# Reshaping a minibinder against a Wallemia initiation factor domain protein

A loop methionine, with its long, flexible, nonpolar side chain, marked one end of the binding site on the target, a translation initiation factor 3 N-terminal domain-containing protein from Wallemia.

Target sequence: MQRLISNLPKAGASYNTFRAISTTSVLHKAAGRLRDEDIVKAFDKISVVDSVTGKPQLGEDSRAVLRSIERSKYRLEVVSESGDIPLVKIIDKSEEYRKAKEKSNKEKEAKAAKSAKSKLEKEIQLTWMTSPHDLTHKLKKAHEVLSQKGKVSVVFANSSAHKRIPDVEKERIMNNVELQLGLGMNTNVARWKETEKTKRFWGFHLKGV

Starting binder: SPRRRVLAAEIFIIKNLIKQVRSILRAGGGLSGAKRRMLQRRLRYFQRELRILQRLYREQVRRERRRARQ

The two are predicted to dock like this:
Amino acid sequence: MQRLISNLPKAGASYNTFRAISTTSVLHKAAGRLRDEDIVKAFDKISVVDSVTGKPQLGEDSRAVLRSIERSKYRLEVVSESGDIPLVKIIDKSEEYRKAKEKSNKEKEAKAAKSAKSKLEKEIQLTWMTSPHDLTHKLKKAHEVLSQKGKVSVVFANSSAHKRIPDVEKERIMNNVELQLGLGMNTNVARWKETEKTKRFWGFHLKGV
Amino acid sequence: SPRRRVLAAEIFIIKNLIKQVRSILRAGGGLSGAKRRMLQRRLRYFQRELRILQRLYREQVRRERRRARQ
Repeated sequence: MQRLISNLPKAGASYNTFRAISTTSVLHKAAGRLRDEDIVKAFDKISVVDSVTGKPQLGEDSRAVLRSIERSKYRLEVVSESGDIPLVKIIDKSEEYRKAKEKSNKEKEAKAAKSAKSKLEKEIQLTWMTSPHDLTHKLKKAHEVLSQKGKVSVVFANSSAHKRIPDVEKERIMNNVELQLGLGMNTNVARWKETEKTKRFWGFHLKGV
Repeated sequence: SPRRRVLAAEIFIIKNLIKQVRSILRAGGGLSGAKRRMLQRRLRYFQRELRILQRLYREQVRRERRRARQ
């Protein structure tokens, strides 16, 4: 069984408990944690956290601990200052870089997935008097989304200019646009949400299946 | 006018529906006899609606021209 605090391959150092008090660490806690030489300046004694067991190695001389690590591969970072002696962790720089890169790649993948999902969901805004040209353009976009098994919401805005249009006529228009997008005509389209009718708009919601 | 524009939108949509139903019937693949008959009934319904809407549109144009001369 190997100690995974083998992040400290050069040090078989013993640990001693000592109280260390410093004012410099307070100014930068929000921006970052004390590292390397800043730890030595602030504390004479530190406890080094064993990354395998989680048990602290108490009371190490801070200068000796910093000297014992290979500074090109490792660094010290304060984990906690709540006790009499600060808890310090030995961080593998290559492992830290790899984890940061892995996190960045995951964030890029999540962003790409969110962008791809938003391309499969579209809201089409119409009025009851939308011109044939605009209808052609907007319904073509709806067809494209539905053909990719995406979701489309089609919303007809109500305005004061539309007060003279009977609800029967509005229902006919909305139902016929639903049919044109394939509901009940081409079996690959279904509703995914209840049809909405409010004073401000009427709308229906289709998905490709 | 608003009414004329609503009628124009309805006519456009009905023409597209007629085109779609004709295309499905022409392709023919996988249609049961019952489904073919249902689509033919829809086609006749849409064609009747188109004639009605076109008449209403022409009447609306005439009404608007009459008002413009007053």

Every structure and binding outcome here came from computation, not experiment.

The binder had 70 residues, so all numbers above 100 refer to the target. The binder's first helix ran from that methionine, Met129, past Leu135 and along a target helix bearing Ile173 and Gln180. Its second helix reached Leu179 and Met185. Each mutant was made from, and compared with, the best design so far, called the parent sequence.

## F12Q + Q20E

F12Q + Q20E ranked far lower than the starting binder. Phe12 had rested against the target's Pro132 and Leu135, while Gln20 had hydrogen-bonded to the Gln180 backbone. The mutant could not be placed reliably, so lost nonpolar packing was only a possible cause.

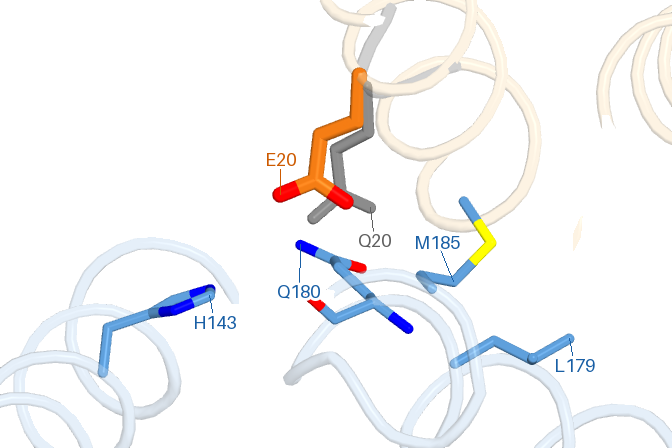
Q20E overlaid on the parent's pose, with the old side chain gray, the new one orange, and target residues His143, Leu179, Gln180 and Met185 blue. Dashes in these pictures mark polar contacts in a single prediction; some don't hold up in repeat predictions, and the text doesn't count them.

## V6T + F12N

V6T + F12N was predicted to bind much more weakly. Val6 had touched the target's Met129 and Ile165, so both substitutions put polar groups where nonpolar contacts had been. Burying such groups without hydrogen-bond partners is costly, although no trustworthy pose was available to confirm this explanation.

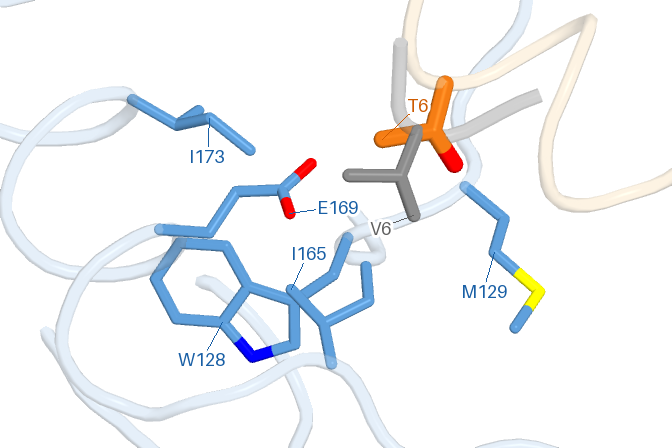
V6T with target Trp128, Met129 and Ile165.

## P2Q + E10M + S23A + K35R

The modelled interaction got much weaker with P2Q + E10M + S23A + K35R. Methionine kept position 10 against the target's Ile173 but gave up its salt bridge to Arg172. Binder Glu49 paired with Arg172 instead, Gln2 hydrogen-bonded to the Ala161 backbone and Arg35 reached Asn186, apparently without compensating. Position 23 made no lasting contact.

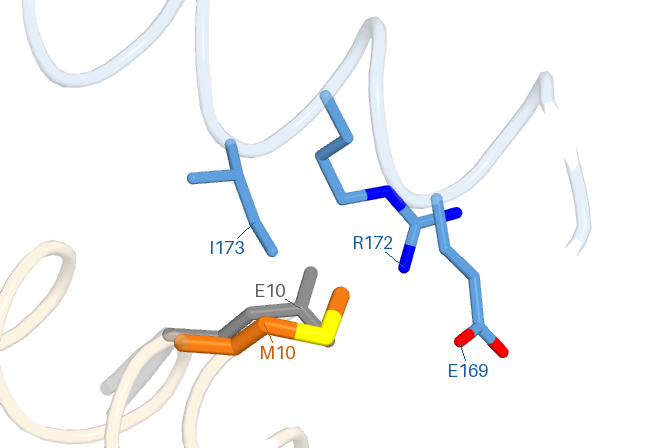
E10M with target Glu169, Arg172 and Ile173.

## V6K + N16H

V6K + N16H was expected to reduce affinity sharply. No dependable pose emerged. Lysine may have been too long and charged for valine's place by the target's Met129 and Ile165, but replacing Asn16, which had touched Gln180, could also have mattered.

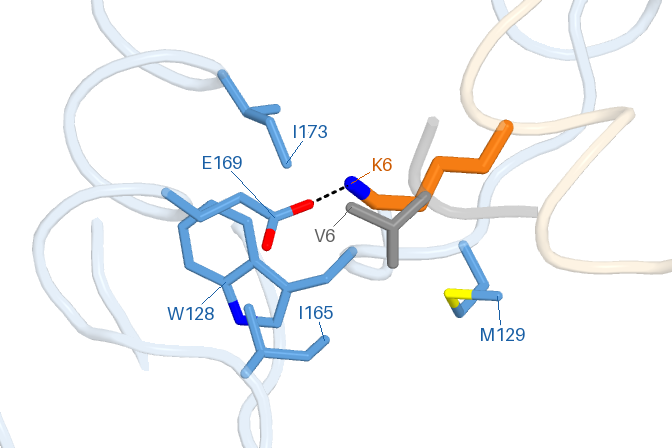
V6K with target Met129, Ile165 and Glu169.

## L17I

L17I ranked higher and became the parent sequence. Like leucine, isoleucine lay against the target's Asn176, Leu179 and Gln180, while binder Arg42 gained contact with Leu179. Branching nearer the backbone may have adjusted the fit in this background, though the unchanged partners explained little.

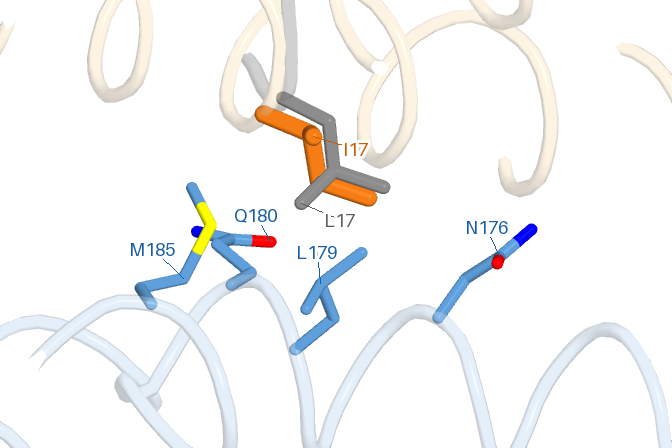
L17I with target Asn176, Leu179 and Gln180.

## P2D

P2D left predicted binding about the same. Aspartate touched the target's Met129 as proline had, suggesting that this spot at the start of the helix did not need proline's ring.

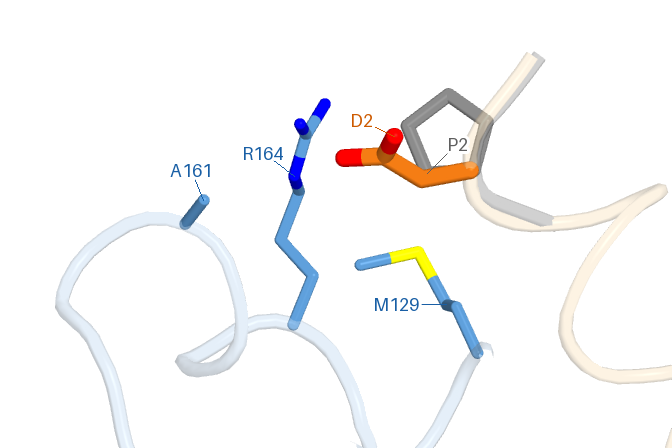
P2D with target Met129, Ala161 and Arg164.

## E10Y

On its own, E10Y ranked far lower. In the parent sequence, Glu10 had touched the target's Ile173 and sat near the similarly charged Glu169. Removing that repulsion might have helped, yet no reliable complex was predicted. The ring was perhaps too bulky, or the acid useful near Arg172, its partner in the starting binder.

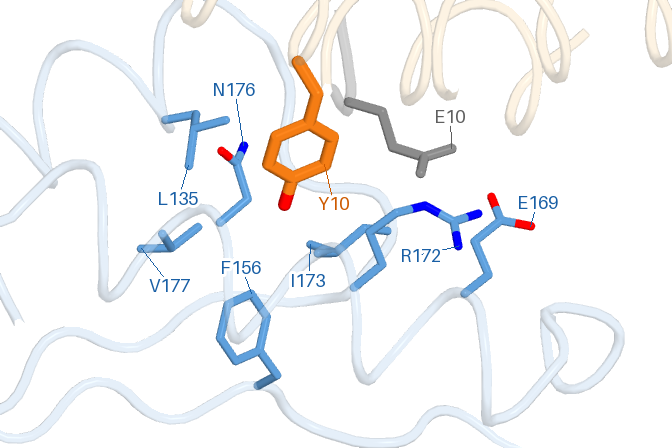
E10Y with target Glu169, Arg172 and Ile173.

## I17T + L39W

Much weaker binding was predicted for I17T + L39W. The smaller, polar Thr17 retained the target's Leu179 but lost Asn176 and Gln180. Trp39 newly reached Gly184 and Met185, while binder Val21 lost Met185 and Arg42 lost Leu179. Either substitution could have disturbed the packing.

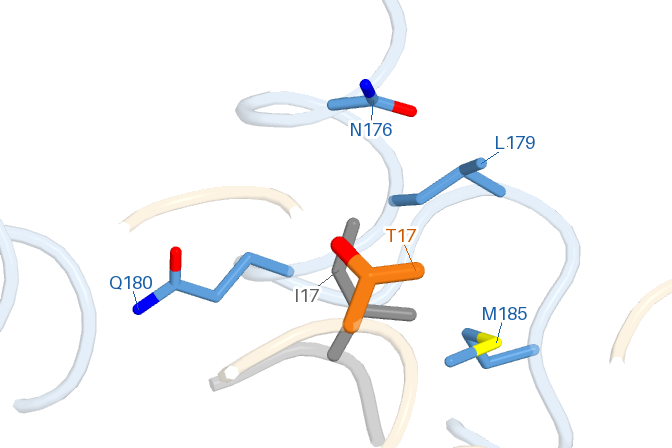
I17T with target Asn176, Leu179 and Gln180.

## R5T + F12N + I13V + Q20N

R5T + F12N + I13V + Q20N greatly weakened the modelled interaction. Thr5 still touched the target's Met129, though Val6 no longer did, and the shorter Asn12 and Val13 both lost Leu135. Hydrogen bonds from Asn12 to Thr136 and from Asn20 to the Gln180 backbone seemed a poor exchange for that nonpolar contact.

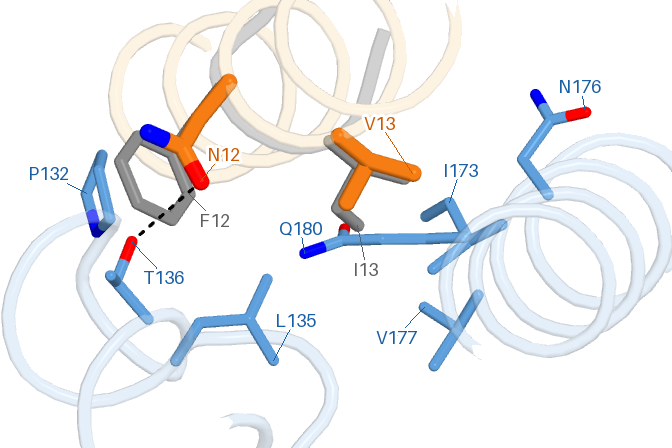
I13V and F12N with target Pro132, Leu135, Thr136 and Val177.

## R3E + E10L + Q20G + F46N

R3E + E10L + Q20G + F46N ranked far lower and gave no credible pose. It reversed the charge that had paired with the target's Glu169, removed the acid by Ile173, put helix-destabilizing glycine opposite Gln180 and took an aromatic ring off Leu179. Any of these could have contributed.

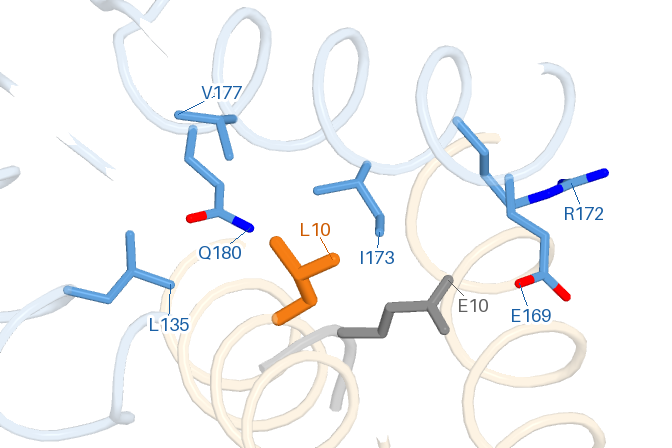
E10L with target Glu169, Arg172 and Ile173.

## A9L + R42Y

A9L + R42Y was predicted to bind more tightly, and both substitutions were carried forward. Ala9 had only grazed the target, whereas leucine reached Trp128, Met129 and Ile173. Tyr42 kept Leu179 but lost arginine's contact with Met185 and hydrogen bond to the Gly184 backbone. Filling nonpolar space at position 9 was a plausible benefit, though neither substitution was tested alone.

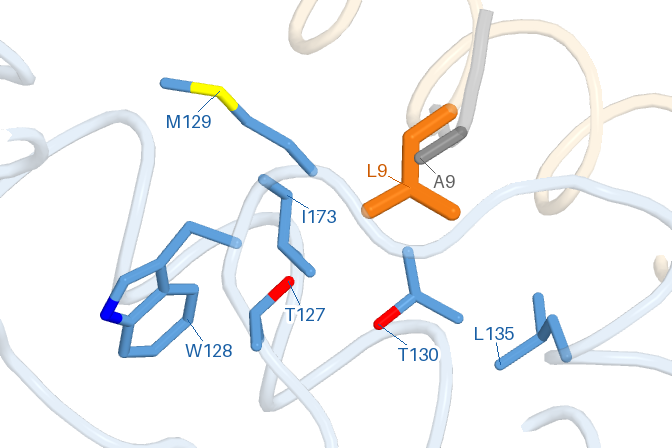
A9L with target Trp128, Met129 and Ile173.

## R5T + I17L

The ranking hardly moved with R5T + I17L. Both positions kept their target partners, while nearby contacts rearranged. Isoleucine's earlier advantage may therefore have depended on its background, or been masked here by R5T.

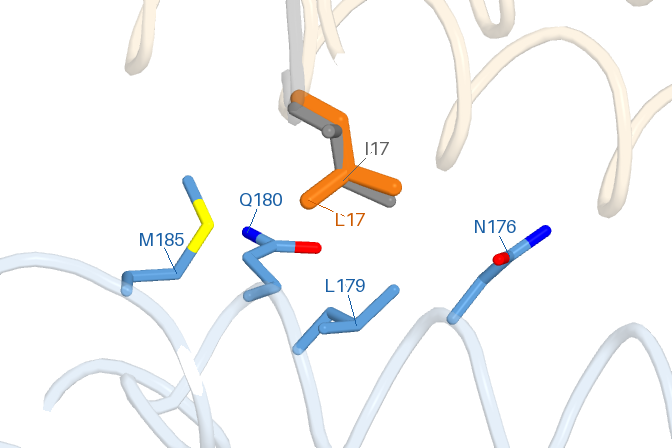
I17L with target Asn176, Leu179 and Gln180.

## L31K

L31K was expected to leave affinity essentially unchanged. This binder loop position lost its contact with the target's Asn186, which thus appeared dispensable.

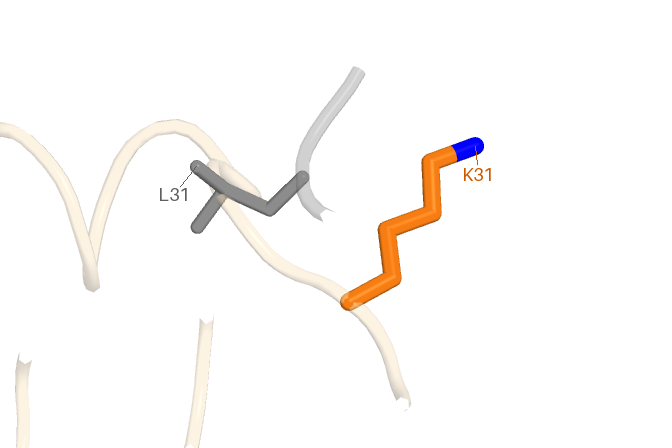
L31K, with the parent overlaid on the new pose and no target residue near enough to draw.

## R5T + F12N + N16Y + I17T

With R5T + F12N + N16Y + I17T, predicted binding became far weaker. The binder shifted, with Thr5 still on the target's Met129 and Tyr16 reaching Thr136 and Leu139. However, Asn12 lost Leu135, and Thr17 lost Asn176 and Leu179. Small polar residues at 12 and 17 were again likely suspects.

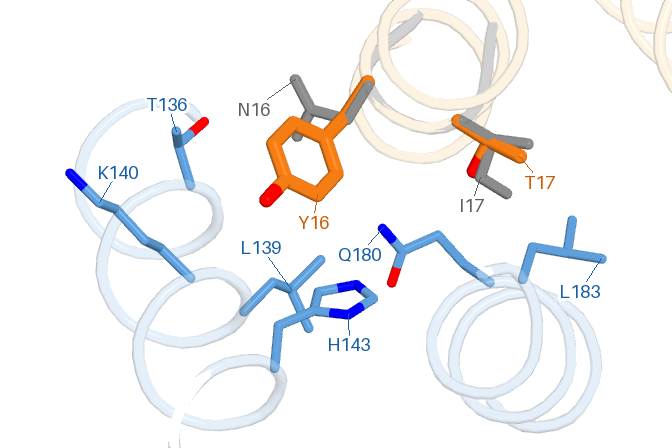
N16Y and I17T, with the parent overlaid on the new pose, beside target Thr136, Leu139 and Gln180.

## P2N + L9V + F12Y + L53F

P2N + L9V + F12Y + L53F ranked about level with the parent sequence. Asn2 and Val9 stayed on the target's Met129, and Phe53 leaned on Arg172. Tyr12 preserved contact with Pro132 and Leu135 while hydrogen-bonding to Thr136, suggesting that a polar group was acceptable there if the ring remained.

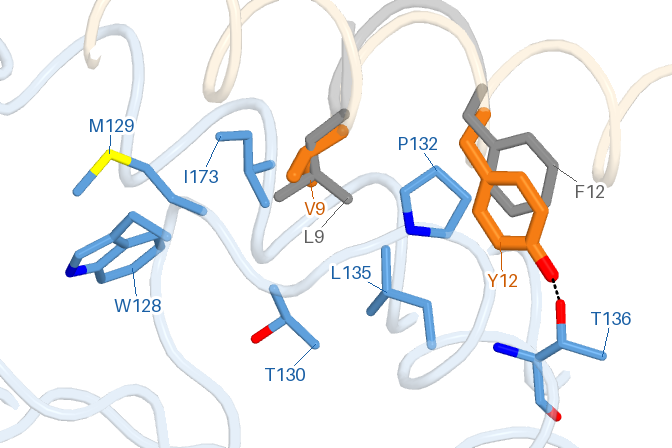
L9V and F12Y with target Met129, Pro132, Leu135 and Thr136.

## P2V + Q20I + L31I + Y42D

The modelled interaction held steady with P2V + Q20I + L31I + Y42D. Ile31 and Asp42 had no persistent target contacts, and Ile20 stayed against Gln180 and Met185 without glutamine's hydrogen bond. Val2 reached Ile165 and Asn16 hydrogen-bonded to Gln180, possibly offsetting those losses.

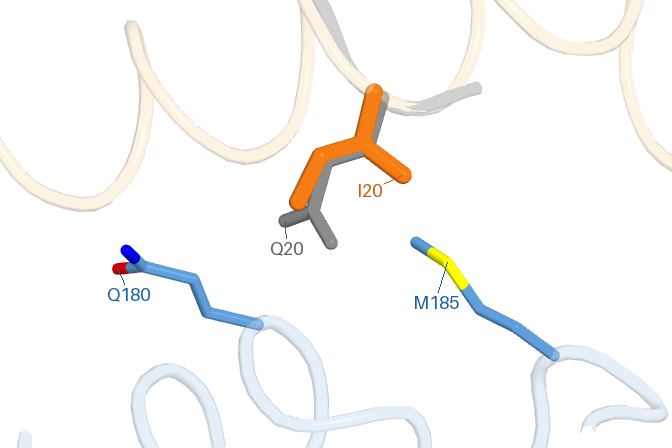
Q20I with target Gln180 and Met185.

## I14D + M38R + Y42I + F46H

I14D + M38R + Y42I + F46H was expected to enhance affinity and was kept. Two marginal contacts became hydrogen bonds, from Asp14 to the target's Asn176 and from Arg38 to the Gly184 backbone. Binder Glu49 also bonded to Asn176. His46 stayed on Leu179, while Ile42 largely withdrew. The added polar pairing plausibly helped, but no single substitution could be credited.

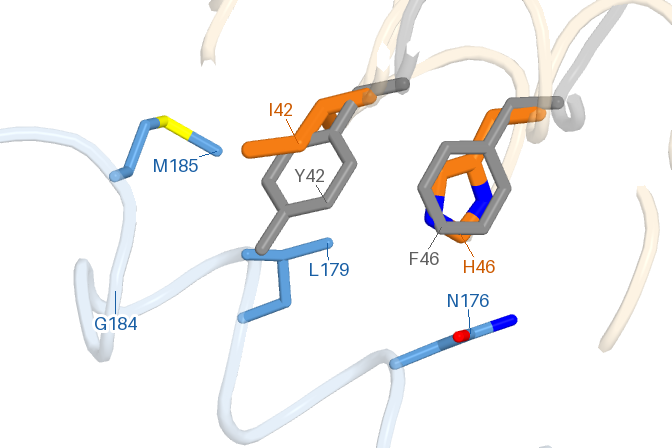
Y42I and F46H with target Asn176, Leu179, Gly184 and Met185.

## A9L + I14D + L17I + M38R + R42I + F46H

That last mutant, carrying these substitutions relative to the start, was the best overall. It ranked far higher than the starting binder, with a confidently predicted interface.

Final binder: SPRRRVLALEIFIDKNIIKQVRSILRAGGGLSGAKRRRLQRILRYHQRELRILQRLYREQVRRERRRARQ

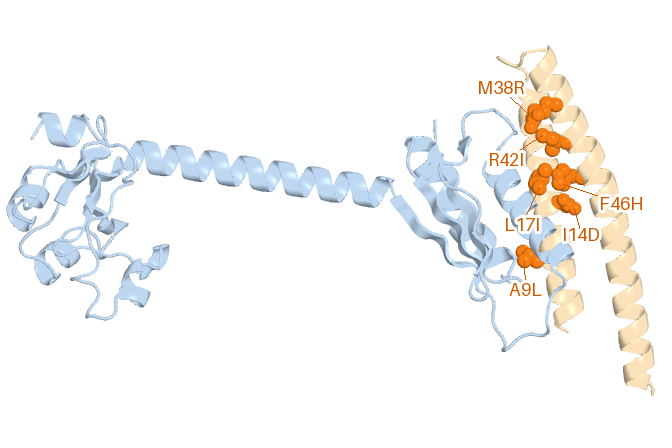
The final complex, with the target pale blue, the binder pale orange and side chains differing from the start as orange spheres.

## What this target wanted from a binder

The predictions favored a nonpolar face on the binder's first helix: valine at 6 and leucine or valine at 9 against the target's Met129, an aromatic ring at 12 over Pro132 and Leu135, isoleucine at 13 by Val177, and isoleucine or leucine at 17 against Leu179. Most of these preferences were inferred from combined substitutions.

Around that face, the best model paired binder Arg3 with Glu169, Glu10 and Glu49 with Arg172, Asp14 with Asn176, and Arg38 with the Gly184 backbone. Binder positions 2, 31 and 42 tolerated variety, and position 20 accepted glutamine or isoleucine.

The predictions argued against polar or charged residues at 6, small polar residues at 12 or 17, and hydrophobic or aromatic replacements for Glu10. They favored new hydrogen bonds when the nonpolar face stayed intact.